# Nanobody replacements against an acylphosphatase

The target is an acylphosphatase from Chitinophagaceae: MPTQEWTISGRVQGVFYRASARQKAETLGLTGWVKNLPDGSVRLRATGPDGALAAMEAWCKVGPPGARVTEMQAQMLPEEQFDGFQIIR

The starting nanobody binder, numbered sequentially along its chain: QVQLQESGGGLVQAGGSLRLSCAASGRTYSISAVGWFRKAPGKEREFVAAIVLSSGITYYADSVKGRFAFSRDNAKNTVYLQMNSLKPEDTAVYYCVALGLSLYYSGRDYEDEYWGQGTQVTVSS

Computed backbone of the complex, before any changes:
Amino acid sequence: MPTQEWTISGRVQGVFYRASARQKAETLGLTGWVKNLPDGSVRLRATGPDGALAAMEAWCKVGPPGARVTEMQAQMLPEEQFDGFQIIR
Amino acid sequence: QVQLQESGGGLVQAGGSLRLSCAASGRTYSISAVGWFRKAPGKEREFVAAIVLSSGITYYADSVKGRFAFSRDNAKNTVYLQMNSLKPEDTAVYYCVALGLSLYYSGRDYEDEYWGQGTQVTVSS
């Protein structure tokens, strides 16, 4: 199954973006992780079917109600396996 | 560290009201935001509401807008979620979640999540 990474910029820390992203990823059956980056952005890496990854990308552009996404970068990666979907450091 | 204790859950008939409380202890000065998530049987956990403590700005999931409202008591380090016009669909375990700065080596760049144990809300039809 493919692996994709997103880096999401804007007001995305301090608004429960990571917790909401984990919830969405779990609903979609995705595995991977989400983390805060030092520059204030959020990075998310997920493995799953193309349809689930497309849905996750669409959600990432919006985020939870308190988020204001100003930019998103996406990158396909070599397939990586994960145990569930986790918030990491 | 931050510990959270939820209270105020219970059984209520549809159309009724409940007020959830989330009391924080520990390093409460580091808390920047408090929110609520809920988990219903057979459903994924979902975002319900959040408050940014510095600004007082609140955010709500569309499913609860106009029915749920935050208030807070800073002296007690407690936030409240007033839940009005409750529906059977609101039945869930409600979890309080806080965001706070970590004392870890990279702590000025790191934000931790602290979760309560949950409080059951049951809305009967």

All structures and effects on binding here are computed predictions, not measurements.

## Mutant 1: D112S

How does the replacement D112S affect this binder's predicted binding strength?

Prediction: Binding strength decreases. The binder's D112, in CDR3, forms a salt bridge with the target's C-terminal R89. Neutral serine keeps no lasting contact, so the lost charge pairing probably explains the decline. The starting design remains the running best.

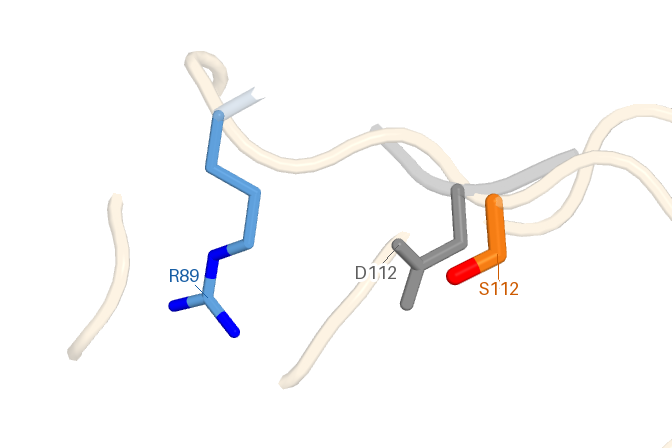
D112S near the target's R89, with the old side chain gray, the new one orange and target residues blue. Only one of the repeated predictions is pictured each time, with dashes for its possible hydrogen bonds; some don't hold up in repeat predictions, and the text doesn't count them.

## Mutant 2: L99Q

Is L99Q in the binder a predicted upgrade?

Prediction: No, a large downgrade. The CDR3 leucine rests against G14 and F16 in a target loop. With glutamine, the binder cannot be placed reliably. A polar amide is probably a poorer partner for the phenyl ring than leucine's hydrocarbon.

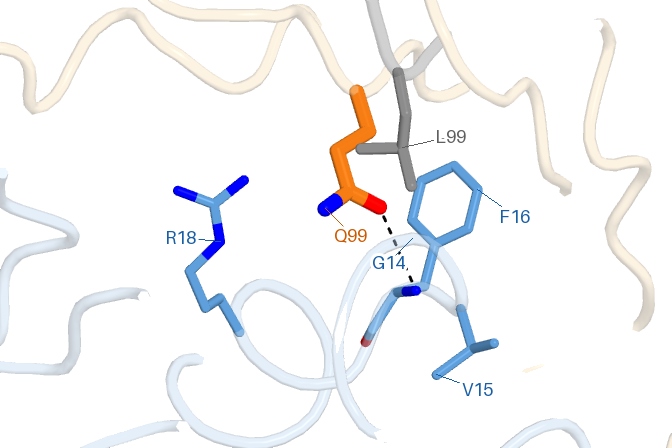
L99Q beside the target's G14, V15, F16 and R18.

## Mutant 3: L99I and D112Y

Could you tell me whether L99I with D112Y improves the binder's modelled affinity?

Prediction: No, affinity drops sharply, and the binding arrangement becomes uncertain. Isoleucine is hydrophobic but branches nearer the backbone than leucine, which may spoil the fit against the target's G14 and F16. Tyrosine cannot form a salt bridge with the target's R89. Either change could be responsible.

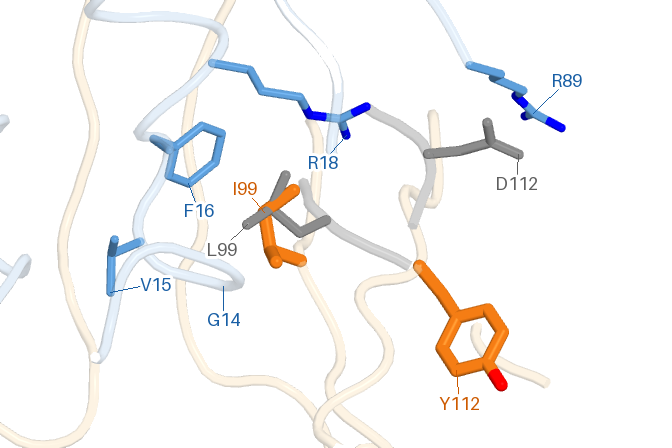
L99I and D112Y with the target's G14, V15, F16, R18 and R89.

## Mutant 4: V34F and Y59H

Judge the binder with V34F and Y59H: does predicted binding drop?

Prediction: Yes, it drops. In CDR1, phenylalanine only grazes the target's F16, as valine did. In CDR2, histidine still lies against the target's P65 and G66. The smaller, more polar ring might cover that loop less well, but the unchanged contacts do not settle the cause.

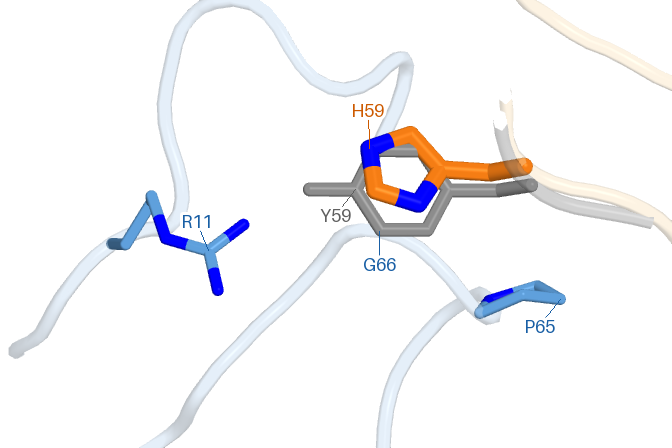
Y59H beside the target's R11, P65 and G66.

## Mutant 5: S55T and L99G

Is the mutant with S55T and L99G expected to outperform the running best?

Prediction: No, it underperforms badly, with no dependable placement on the target. The binder's S55, in CDR2, has no persistent contact to lose, whereas glycine at 99 removes the side chain lying against the target's G14 and F16. That makes L99G the likelier cause, though it is not tested alone.

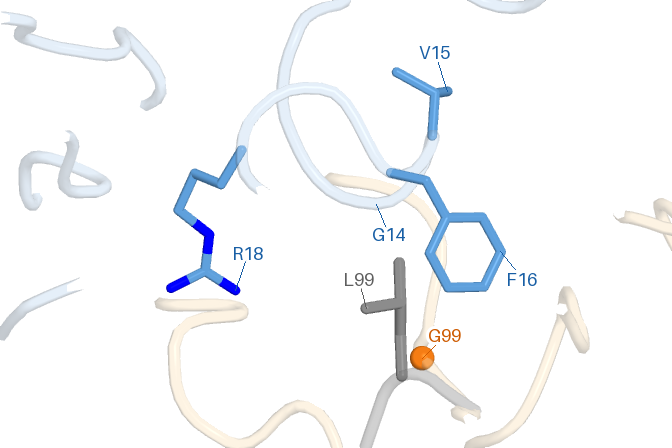
L99G near the target's G14, V15, F16 and R18.

## Mutant 6: G35I

What does G35I do to the binder's computed binding strength?

Prediction: Binding strength decreases greatly. G35, in CDR1, just brushes the target's F16, and with isoleucine no trustworthy complex emerges. The absence of a side chain here may leave room that the target's ring needs.

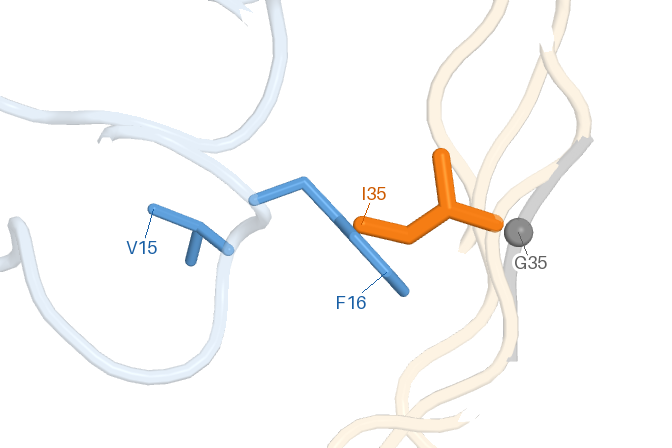
G35I laid onto the earlier design's pose, near the target's V15 and F16.

## Mutant 7: G35R

Is G35R in the binder a predicted upgrade?

Prediction: No, a steep downgrade. Glycine's light contact with the target's F16 gives way to an unresolved binding arrangement. Arginine is flexible and charged, unlike isoleucine, so their shared result suggests a shortage of space.

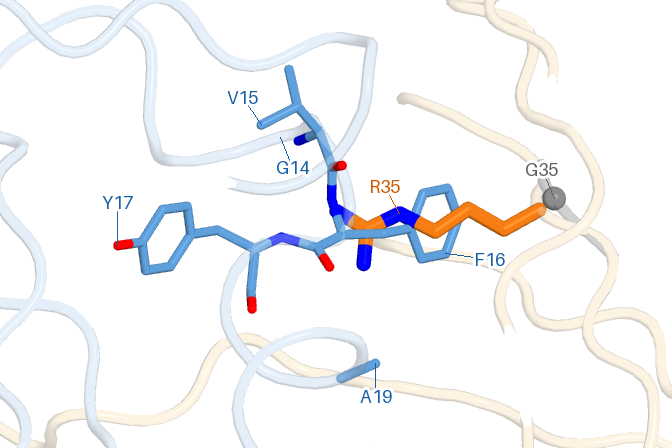
G35R laid onto the earlier design's pose, among the target's G14, V15, F16, Y17 and A19.

## Mutant 8: D109P

Would you say that D109P improves the binder's modelled affinity?

Prediction: Yes, affinity improves. The CDR3 aspartate lies against the target's P38, while proline makes no sustained contact, so the contacts do not explain the gain. Proline restricts the backbone and may hold CDR3 in a useful shape. D109P is carried forward in the new running best.

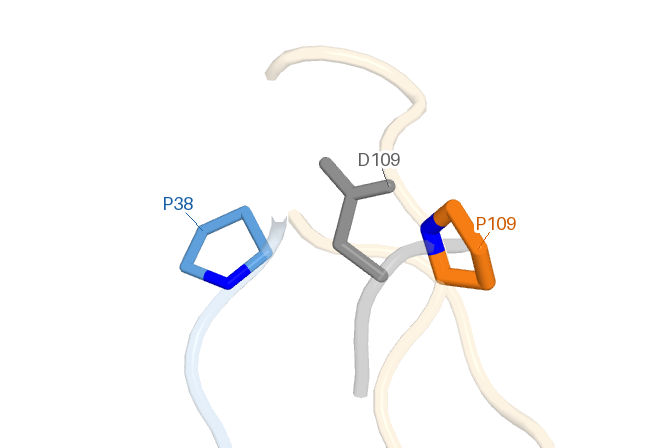
D109P near the target's P38.

## Mutant 9: Y110E and D112Y

Judge the binder with Y110E and D112Y: does predicted binding drop?

Prediction: Yes, it drops steeply, leaving the binder's position in doubt. In the running best, CDR3's Y110 lies against the target's R89 while D112 pairs with its charge. Moving the acid to 110 and the ring to 112 keeps the same kinds of chemistry, which suggests that their placement matters.

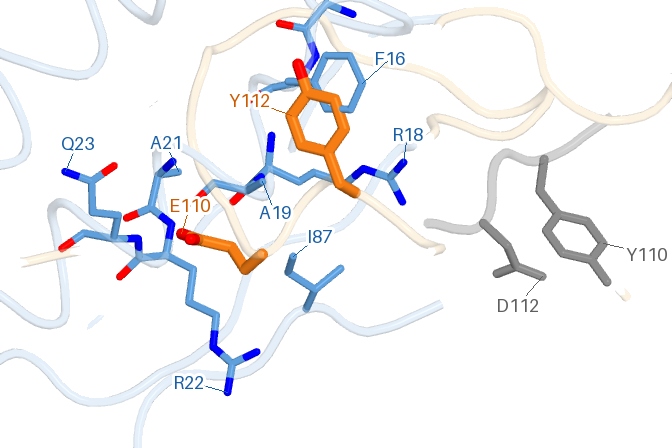
Y110E and D112Y laid onto the earlier design's pose, with target residues including F16, R18, R22 and I87.

## Mutant 10: I31L and E113D

Is it correct that the mutant with I31L and E113D outperforms the running best in predicted binding?

Prediction: It underperforms by a wide margin. Neither isoleucine nor leucine at 31, in CDR1, touches the target consistently. The binder's E113, in CDR3, rests on the target's helical A19, while the shorter aspartate only skims A19 and I87. The binder also shifts on the target, and these contacts do not reveal which replacement drives the loss.

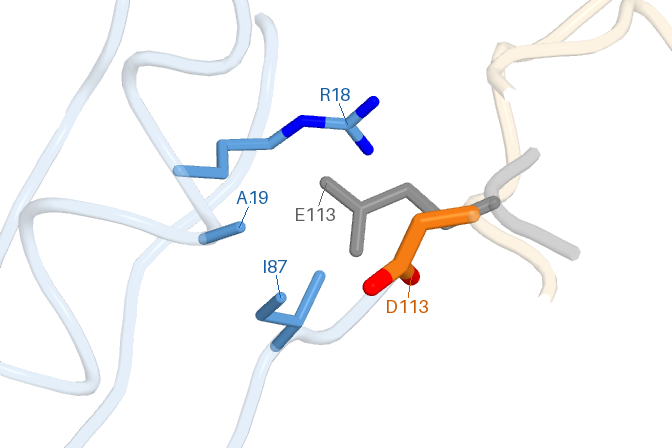
E113D beside the target's R18, A19 and I87.

## Mutant 11: G35Y

Identify the impact of G35Y on the binder's predicted binding strength.

Prediction: Binding strength decreases greatly. An aromatic ring could in principle stack with the target's F16, which glycine hardly reaches, yet no convincing complex forms. Aliphatic, charged and aromatic replacements all fare alike here, pointing to crowding.

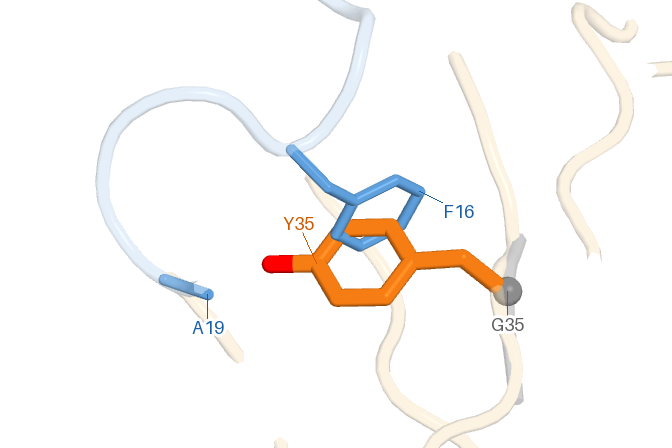
G35Y laid onto the earlier design's pose, near the target's F16 and A19.

## Mutant 12: G100S and E113D

Is G100S with E113D a predicted upgrade for the binder?

Prediction: Yes, an upgrade. Position 100, in CDR3, has no regular target contact as either glycine or serine. D113 again trades glutamate's packing on the target's A19 for a faint touch of A19 and I87, so the contacts offer no explanation. Serine may steady the loop, but neither replacement can be credited alone. Given mutant 10, the result with E113D depends on what accompanies it. Both replacements join D109P in the running best.

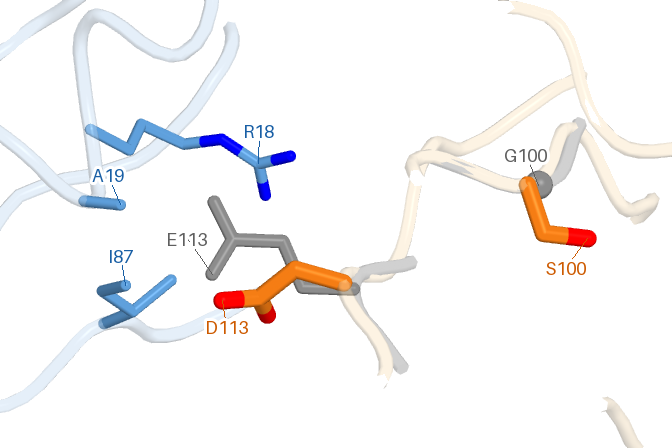
G100S and E113D with the target's R18, A19 and I87.

## Mutant 13: A33Y and L99P

Could you tell me whether A33Y with L99P improves the binder's modelled affinity?

Prediction: No, affinity falls sharply, and the binder has no reliable placement. Its A33, in CDR1, and L99 both press against the target's F16. Tyrosine may overfill alanine's space, while proline shortens the reach of position 99 and constrains CDR3. Their effects cannot be separated.

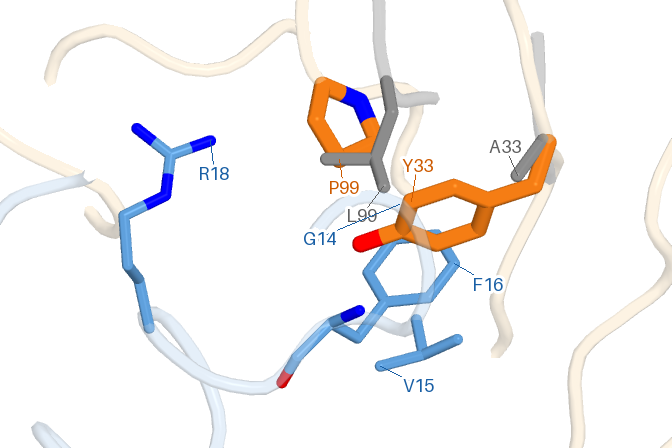
A33Y and L99P laid onto the earlier design's pose, by the target's G14, V15, F16 and R18.

## Mutant 14: L99Q and Y110D

Judge the binder with L99Q and Y110D: does predicted binding drop?

Prediction: Yes, it drops. Unlike in mutant 2, Q99 keeps leucine's contacts with the target's G14 and F16, so glutamine can fit in this setting. Position 110 exchanges packing on the target's R89 for a salt bridge to its R18. The binder's D113 also pairs with R18, and its R108 meets the target's P38. These gains apparently fail to offset a more polar residue at 99, the lost tyrosine, or both.

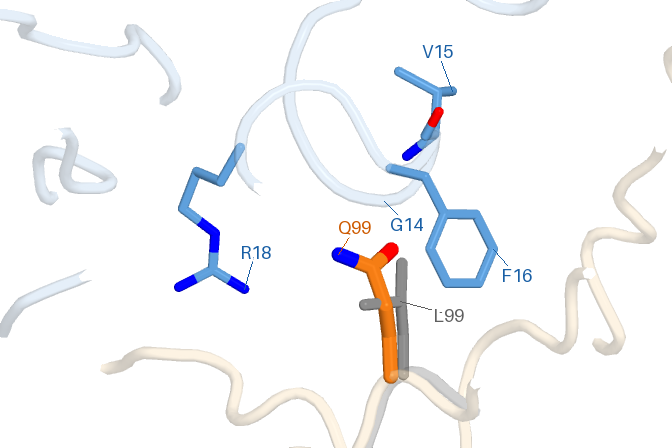
L99Q beside the target's G14, V15, F16 and R18.

## Mutant 15: V34T and D112G

Is the mutant with V34T and D112G expected to outperform the running best?

Prediction: No, it falls far behind, and its binding arrangement is uncertain. The binder's V34 has only marginal contact with the target's F16, and threonine is similar in size but more polar. Glycine at 112 cannot pair with the target's R89. That loss fits mutant 1, although V34T may contribute.

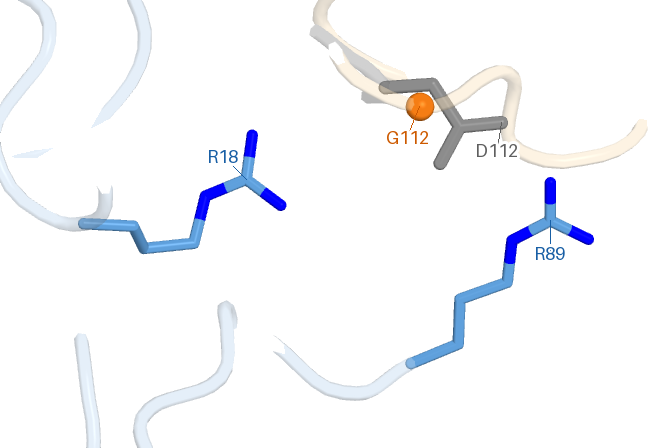
D112G laid onto the earlier design's pose, near the target's R18 and R89.

## Mutant 16: D113S

How does D113S affect the binder's computed binding strength?

Prediction: Binding strength decreases greatly, with no credible complex. The binder's D113 makes only glancing contact with the target's A19 and I87, too little to explain this. Its negative charge may matter near the target's R18, or it may support the shape of CDR3.

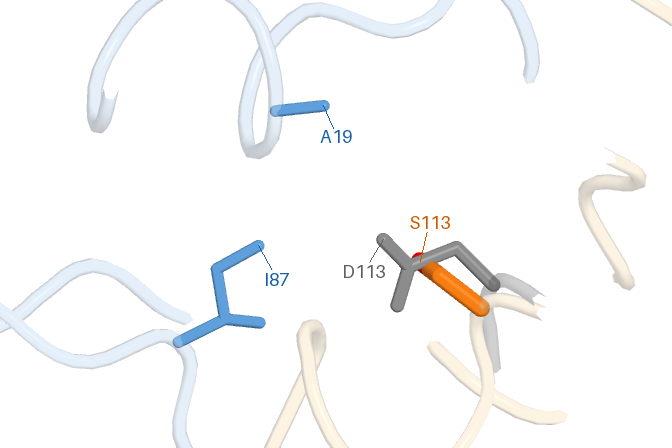
D113S laid onto the earlier design's pose, near the target's A19 and I87.

## The overall best design

Mutant 12, carrying G100S, D109P and E113D, is predicted to bind far better than the starting design, with moderate confidence in its interface.

Its sequence is: QVQLQESGGGLVQAGGSLRLSCAASGRTYSISAVGWFRKAPGKEREFVAAIVLSSGITYYADSVKGRFAFSRDNAKNTVYLQMNSLKPEDTAVYYCVALSLSLYYSGRPYEDDYWGQGTQVTVSS

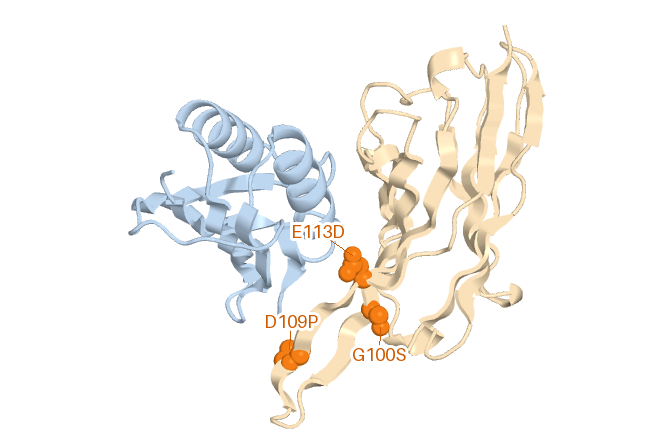
The final complex, with the target pale blue, the binder pale orange and side chains that differ from the start as orange spheres.

## What this target wants from a binder

The predictions favor a hydrophobic pocket around the target's F16, lined by the binder's A33, F37, F47, A50, V97 and L99. Leucine is preferred at 99 and glycine at 35, where every bulky replacement tried does much worse. The binder's F47 and Y59 offer aromatic faces to the target's P65, while framework E44 and R45 meet its helix at T27 and Q23.

They also favor acids in CDR3 facing the target's arginines. The binder's D112 pairs with R89, against which Y110 also rests. The binder's E111, never varied, pairs with R18 and hydrogen-bonds to the target's N36 and G14 backbone.

Away from the main contacts, the predictions favor proline at binder position 109, and serine at 100 together with aspartate at 113, possibly for loop shape. They argue against crowding the F16 pocket, giving up its leucine, or removing the negative charge at binder position 112 or 113.